# A nanobody against Internalin B: side chains at the interface

The target, Internalin B (i-InlB2) from Microscilla marina: MMSMGCKRGKLDIDHVQHLEEKYKQYAKGEIDYSLNQTQKVWRISISNIPLKKIPSEICDLDALTMISLHNTEINQVPEICNSNKVETLHLTNSQISGKVTLPKSFARLKVLRLYSFKAKINNIYFPKDCLLEQIYLMHNDLKTINDSFSNLKKVKKLYLDGNKFKDIDLRSLKTLKTVYLYNNPIKDTTAIKLRHKGVKFYF

The starting nanobody: DVQLQASGGGSVQAGGSLRLSCVASQNISDFYMVGWYRQVPGSQRERVALIEFDFIKYAGSVEGRFTISRDNAKNSIYLQMNNLKPEDSAVYYCRADTGDTYWGQGTQVTVSS

Backbone model:
């Protein structure tokens, strides 16, 4: 029964094992993944590995829909591969800070988490024709909304807890349903609610 | 520094239920991962269940019988364990990750025939 192993092409598991071997020196590092019923990797989560970019093996996972990267050394927002259908990206406790322009490849994402307790984003620019439905930007240094927010044609939930907003105007986001603004120095919550009929705010 | 305090273990007959609780010393709403692990003496600690944001995953041996949840208002993580079996007997540890990994001290679960 040897012939099966000799004739196998590259399985999704082989790409993940290559990643695991490549980073095995990091004792606290963890790589977790999930398989669908056809043994394709649809979710990968990498934690506590000092990645500076998304590993190229990720691009070989053509059924991948979800990437989570936690506690890495990524300091510039990475491109996502055209070779898979990633719709959910979590970049948590990375080193991305300052003014951030999201690349065009992010327009197809539905869910973006981009926050760190250490590195703070003070402005973020969205590409045209964004499909983002949920955006998590808590624990940054955001103070204002820029014109690129009008590119968010599908956003329903916006998480802005722990930023620097004293006031906010989100009326350009026509699909918006819920905004979280806990722990912001908001001066007048009533004024914000009156400006945004049909949107639920949490302060 | 986050402290995690696990409780709710005990002795139960096979087929019984237990609910484990883990209380964090601070807000857990922004933790990227919380979970439950278990260990029998002489073995490595094994993952039983995790929550990574909105994603939940179970070990195959407990799927359908155990349910992980969290209540951010109470800074608590739970493991509801139903239809318990003797092979579920272990020390159960809660885990929470932010930028560091934090562990509870463990709570013993003993399931008798």
């Amino acid at each position: 029964m040897m012939s099966m192993g000799c004739k196998r092409g590259k399985l999704d598991i082989d790409h993940v094992q290559h990643l695991e071997e490549k980073y095995k020196q990091y004792a606290k590092g963890e790589i977790d993944y999930s398989l669908n019923q056809t043994q394709k990797v649809w979710r990968i989560s990498i934690s506590n590995i000092p990645l500076k970019k998304i590993p190229s093996e990720i691009c070989d996972l053509d059924a991948l829909t979800m990437i989570s990267l936690h506690n890495t050394e990524i300091n510039q927002v990475p491109e996502i591969c055209n070779s898979n259908k990633v719709e959910t990206l979590h970049l948590t406790n990375s080193q991305i800070s300052g003014k951030v322009t999201l690349p065009k490849s992010f327009a197809r994402l539905k869910v973006l988490r981009l926050y760190s307790f250490k590195a703070k984003i003070n402005n973020i620019y969205f590409p045209k024709d964004c499909l983002l439905e949920q955006i998590y930007l808590m624990h940054n240094d955001l103070k204002t909304i820029n014109d690129s927010f009008s590119n968010l044609k599908k956003v329903k939930k916006l998480y802005l807890d722990g930023n620097k907003f004293k006031d906010i105007d989100l009326r350009s986001l026509k699909t918006l349903k819920t905004v979280y603004l806990y722990n912001n120095p908001i001066k007048d919550t009533t004024a914000i609610k009156l400006r945004h009929k049909g949107v639920k705010f949490y302060f | 520094d986050v402290q995690l305090q696990a409780s709710g273990g005990g002795s139960v007959q096979a087929g019984g239920s237990l609910r484990l609780s883990c209380v964090a010393s601070q807000n857990i709403s922004d933790f990227y991962m919380v979970g439950w692990y278990r260990q029998v003496p002489g073995s490595q600690r094994e993952r039983v269940a995790l929550i990574e944001f909105d994603f939940i995953k179970y070990a195959g041996s407990v799927e359908g019988r155990f349910t992980i949840s969290r209540d951010n208002a109470k800074n608590s993580i739970y493991l509801q364990m139903n239809n318990l079996k003797p092979e579920d007997s272990a020390v159960y540890y809660c885990r929470a990750d932010t930028g560091d990994t934090y562990w509870g001290q463990g709570t013993q679960v003993t399931v008798s025939s």

The site lies across the target's strands and adjoining loops. It offers charged residues (Glu30, Asp32, Arg43, Arg113) alongside rings (Trp42, His70, His90, Tyr115, Phe117). Numbering is sequential along each chain and follows no antibody scheme. All structures and binding effects here are computed rather than measured, and may be mistaken.

## 1. Asp30→Lys/Tyr32→Ser/Gly99→Pro

Set against the starting design, this variant is predicted to bind far more weakly. Its placement becomes uncertain. Originally, binder Asp30 hydrogen-bonds to target His139, and binder Tyr32 rests on target His70 and Thr92. The mutations reverse a charge, remove a ring and stiffen CDR3, and any could be responsible.

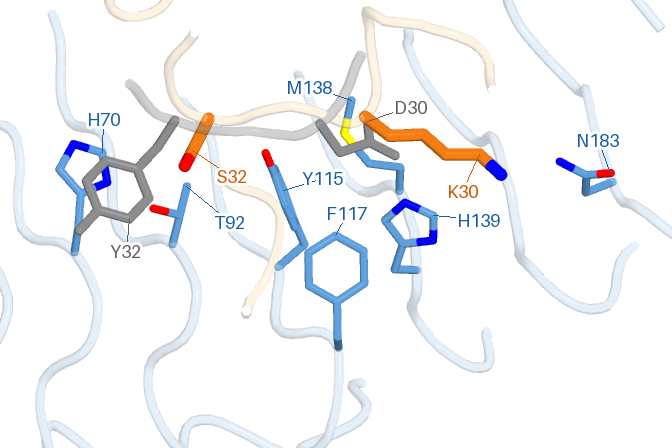
Asp30→Lys/Tyr32→Ser near target His70, Thr92, Phe117 and His139, with old side chains gray, new ones orange and target residues blue. The close-ups each come from a single predicted structure, whose polar contacts are dashed; a bond that most other predictions lack is treated as absent in the text.

## 2. Phe53→His

Predicted binding after Phe53→His is on par with that of the current lead, still the starting design. Histidine keeps this CDR2 position against target His70, His90 and Arg113, and adds a hydrogen bond to Arg113. A flat ring may be what matters, with the new bond merely repaying the cost of burying a polar group. Phe53 stays.

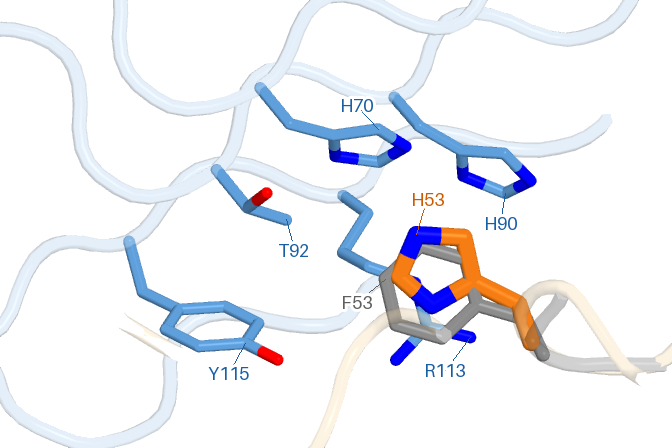
Phe53→His beside target His70, His90 and Arg113.

## 3. Tyr32→Leu/Phe53→Trp/Phe55→Trp

Together, these mutations severely impair predicted binding. No reliable complex emerges. Binder position 32 loses the ring that meets target His70, while larger rings replace Phe53 and Phe55, the latter normally against target Trp42 and Arg43. Lost surface and crowding are both plausible causes.

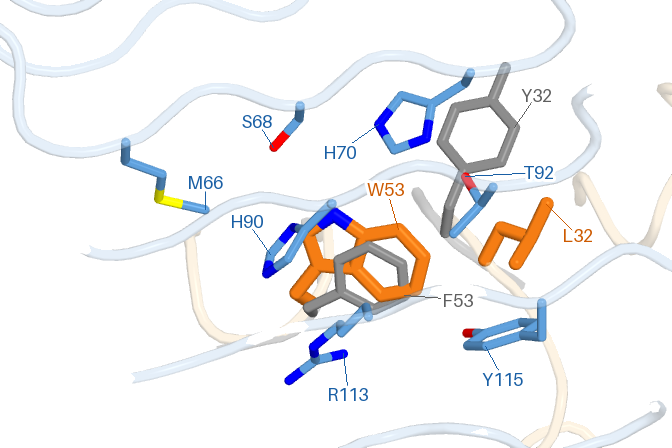
Phe53→Trp/Tyr32→Leu near target His70, His90, Thr92 and Arg113.

## 4. Tyr32→Leu/Phe53→Val/Thr98→Val

This variant is computed to be far inferior to the current lead. The model cannot place it securely. Both binder rings touching target His70 become aliphatic, which may leave that surface poorly covered. Binder Thr98 bonds to target Asn93 through its backbone, which valine could in principle still do, but its effect is not isolated.

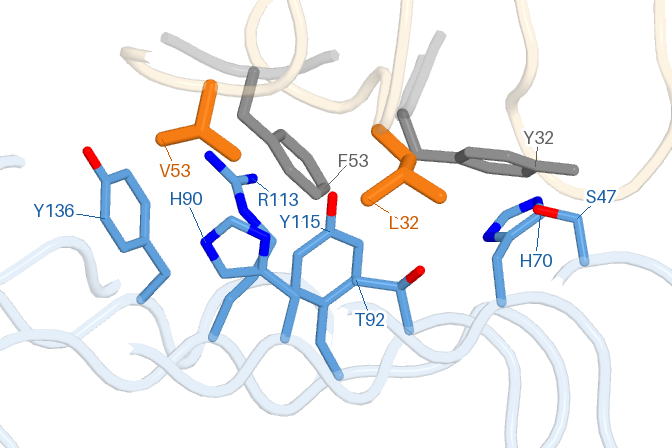
Tyr32→Leu/Phe53→Val near target His70, His90 and Thr92.

## 5. Asp54→Tyr

Modelled binding after Asp54→Tyr is much worse than the current lead's. In CDR2, Asp54 forms a salt bridge with target Arg113. Tyrosine removes the charge and adds bulk, and either could explain why no dependable pose is found.

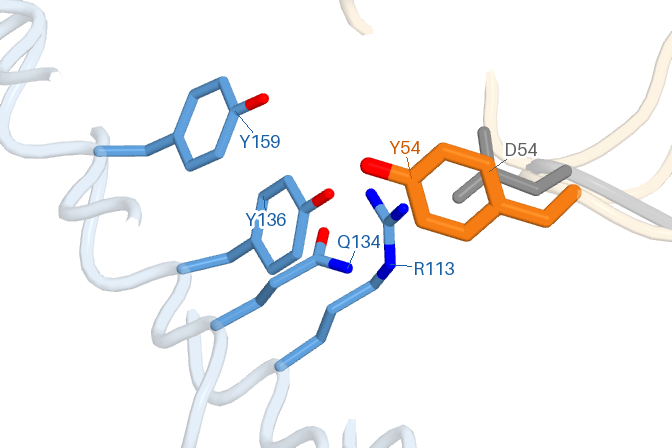
Asp54→Tyr laid onto the earlier design's pose, near target Arg113, Tyr136 and Tyr159.

## 6. Leu50→Asp/Glu52→His/Arg95→Asn

These mutations sharply reduce predicted binding. The binder has no well-defined position. It gives up the salt bridge from Glu52 to target Arg43 and that from Arg95 to target Glu30, while position 50 brings a negative charge near target Asp32. Each change looks electrostatically unfavorable, though their shares are unknown.

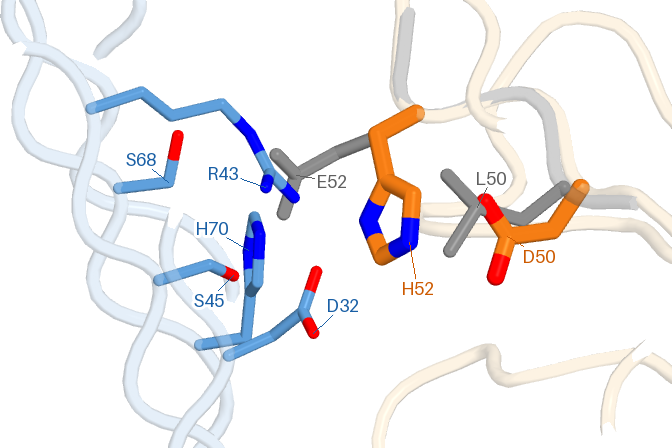
Glu52→His/Leu50→Asp laid onto the earlier design's pose, near target Asp32, Arg43, Ser45 and His70.

## 7. Tyr32→Gln/Phe53→Ala/Phe55→Leu

Compared with the current lead, this variant is expected to bind far less well. Its docking is unresolved. The binder loses rings that cover the target from Trp42 to His70 and His90, and the replacements probably cannot supply such broad, flat contact.

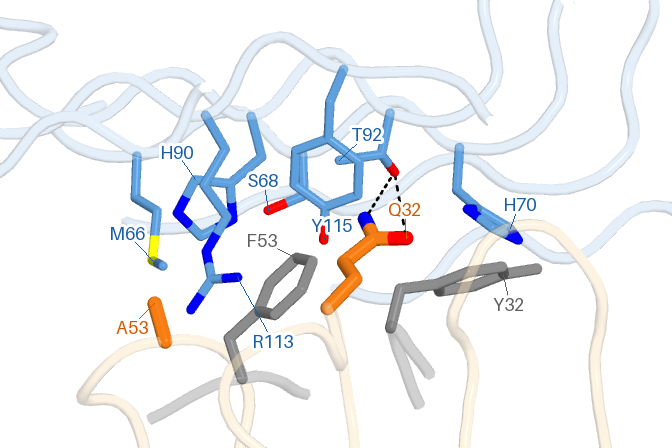
Tyr32→Gln/Phe53→Ala near target His70, His90, Thr92 and Arg113.

## 8. Arg95→Tyr

Predicted binding after Arg95→Tyr falls far below the current lead's. Arg95, at the base of CDR3, pairs with target Glu30. Neutral tyrosine cannot make that salt bridge, a likely reason the modelled complex becomes unreliable.

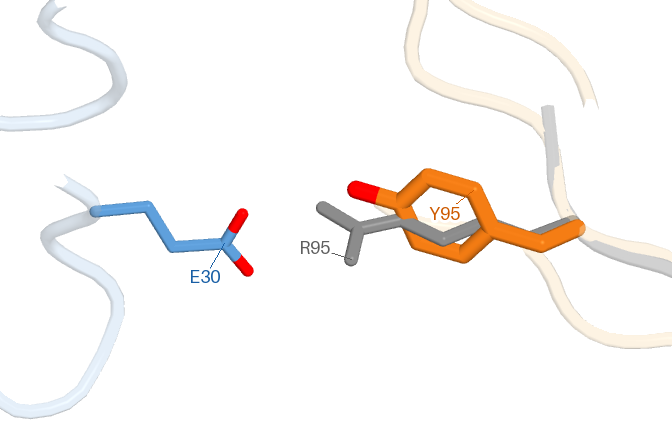
Arg95→Tyr laid onto the earlier design's pose, near target Glu30.

## 9. Gly99→Tyr

Introduced into CDR3, Gly99→Tyr improves predicted binding. Glycine only grazes target Asn71 and Asn93, whereas tyrosine lies against Asn93, Phe117 and Lys118. The ring appears to occupy loop surface previously left unused. Binder Phe53 also reaches target Thr92, and the backbone of binder Thr98 bonds to target Asn71. This variant becomes the current lead.

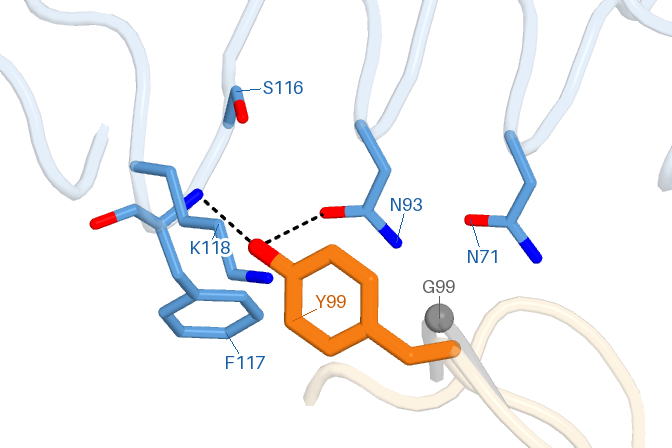
Gly99→Tyr among target Asn93, Phe117 and Lys118.

## 10. Leu50→Phe

In predicted binding, the Leu50→Phe variant is about level with the current lead. In CDR2, leucine brushes target Asp32 and Arg43, while phenylalanine settles against Arg43. Binder Glu52 gains a hydrogen bond to target Ser68 and binder Asp54 regains its bridge to target Arg113, but binder Asp30 loses a backbone bond to target Tyr115. These shifts may cancel, and Leu50 is retained.

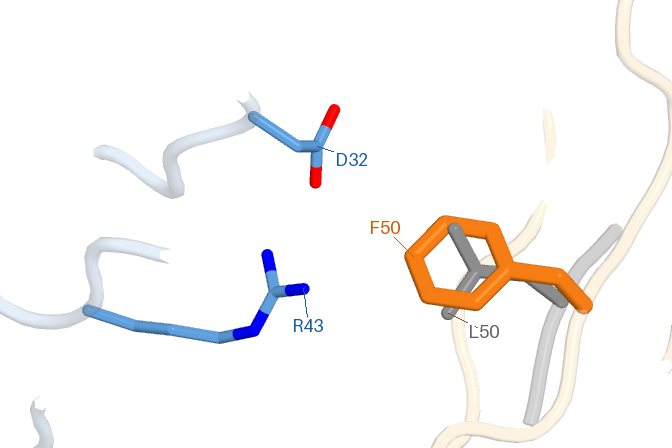
Leu50→Phe beside target Asp32 and Arg43.

## 11. Arg95→Asn

Computed binding after Arg95→Asn is far poorer than the current lead's. The salt bridge to target Glu30 is removed, and no trustworthy pose remains. Since small, polar asparagine fares as badly as bulky tyrosine, the position probably needs arginine's charge and reach.

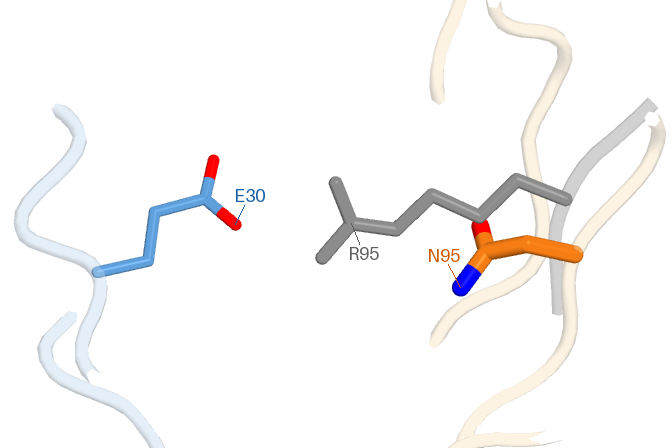
Arg95→Asn near target Glu30.

## 12. Phe55→Leu

On its own, Phe55→Leu greatly weakens predicted binding. The binder's orientation is left in doubt. Leucine is still hydrophobic, so the loss suggests that target Trp42 and Arg43 favor an aromatic face, which can lie against both an indole and a guanidinium group.

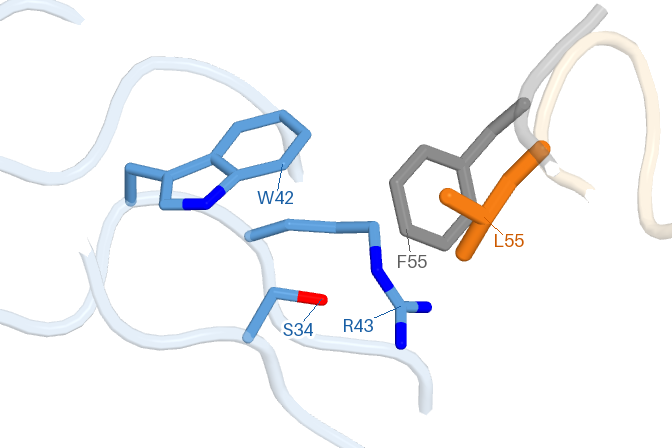
Phe55→Leu near target Trp42 and Arg43.

## 13. Thr98→Phe

Set against the current lead, the Thr98→Phe variant is predicted to be superior. This CDR3 residue keeps its backbone hydrogen bond to target Asn71, and its new ring meets target Asn93, Tyr115 and Phe117. Binder Tyr99 also gains a bond to the backbone of target Lys118. Added aromatic contact with the backbone bond intact is the likely benefit, and Phe98 joins Tyr99 in the current lead.

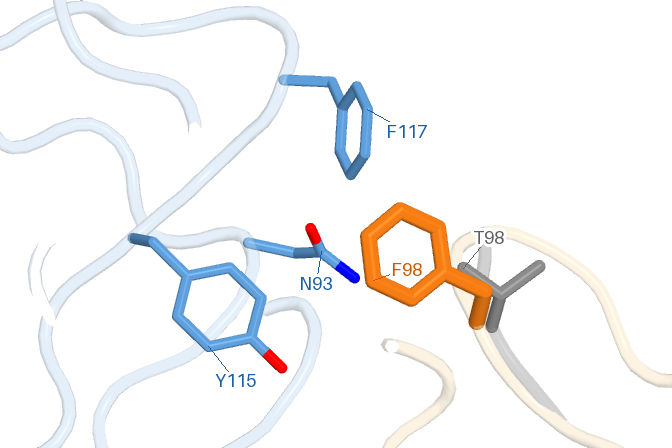
Thr98→Phe against target Asn93, Tyr115 and Phe117.

## 14. Thr101→Ile

Predicted binding after Thr101→Ile is worse than the current lead's. Threonine, in CDR3, has no lasting target contact. Isoleucine reaches target Lys28, which also forms a salt bridge with binder Asp100. However, binder Phe98 loses contact with target Asn93 and Tyr115, binder Asp30 loses its backbone bond to Tyr115, and binder Asp97 approaches the like-charged target Glu30. Gains at the edge seem to cost more useful contacts, so Thr101 stays.

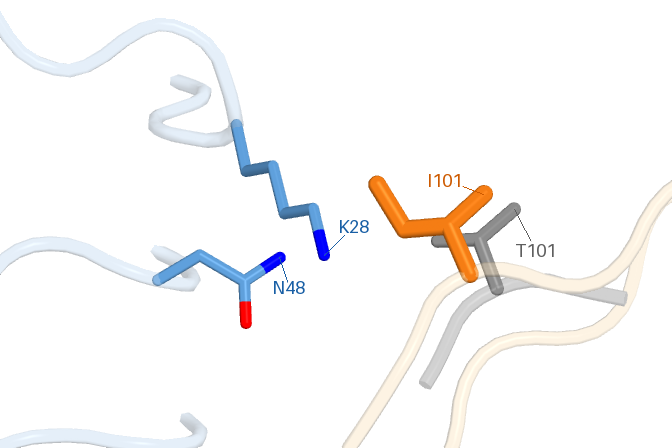
Thr101→Ile near target Lys28 and Asn48.

## 15. Asp30→Tyr/Tyr32→Phe/Thr101→Ile

Introduced together, these mutations improve predicted binding. In CDR1, Tyr30 keeps the backbone bond to target Tyr115 and trades contact with His139 for ring contact with Tyr115 and Phe117. Binder Phe32 stays on target His70 and touches Thr92 in place of Ser47. Binder Ile101 merely skims target Asn48, and binder Tyr99 rearranges its hydrogen bonding in favor of the target's Ser116 backbone.

Because Ile101 alone is unfavorable, the CDR1 changes probably supply the gain, although neither is tested separately. All three mutations are carried forward.

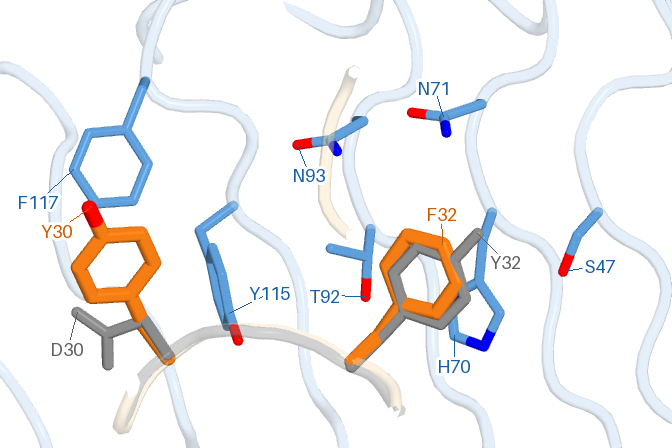
Tyr32→Phe/Asp30→Tyr near target His70, Thr92, Tyr115 and Phe117.

## What the target favors

The best design carries Asp30→Tyr/Tyr32→Phe/Thr98→Phe/Gly99→Tyr/Thr101→Ile. It has a confidently modelled interface and is predicted to bind far better than the starting nanobody.

Its sequence: DVQLQASGGGSVQAGGSLRLSCVASQNISYFFMVGWYRQVPGSQRERVALIEFDFIKYAGSVEGRFTISRDNAKNSIYLQMNNLKPEDSAVYYCRADFYDIYWGQGTQVTVSS

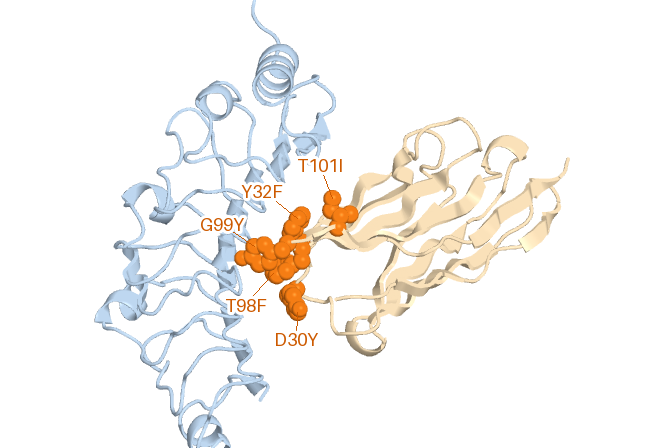
The whole final complex, with the target pale blue, the binder pale orange and side chains that differ from the start shown as orange spheres.

The predictions favor aromatic coverage of the target's Asn93 and Tyr115–Lys118 region. Binder Phe98 and Tyr99 each help individually, and Tyr30 joins them there. Over the strands, the models favor Phe55 against target Trp42 and Arg43, and rings at binder positions 32 and 53 against target His70. Position 53 accepts phenylalanine or histidine, while the case against removing either ring rests only on combined mutations.

Complementary charges accompany these rings. Binder Arg95 opposite target Glu30 has the clearest support. Binder Glu52 pairs with target Arg43, and binder Arg47 and Lys57 with target Asp32, though none is tested alone. Asp54 is worth keeping over tyrosine, even though its salt bridge is absent from the final model.

The predictions argue against neutralizing Arg95, making Phe55 aliphatic or stripping several rings at once. Extra bulk at binder position 50 or 101 brings no predicted benefit by itself, and a new contact appears most useful when it leaves the existing ones in place.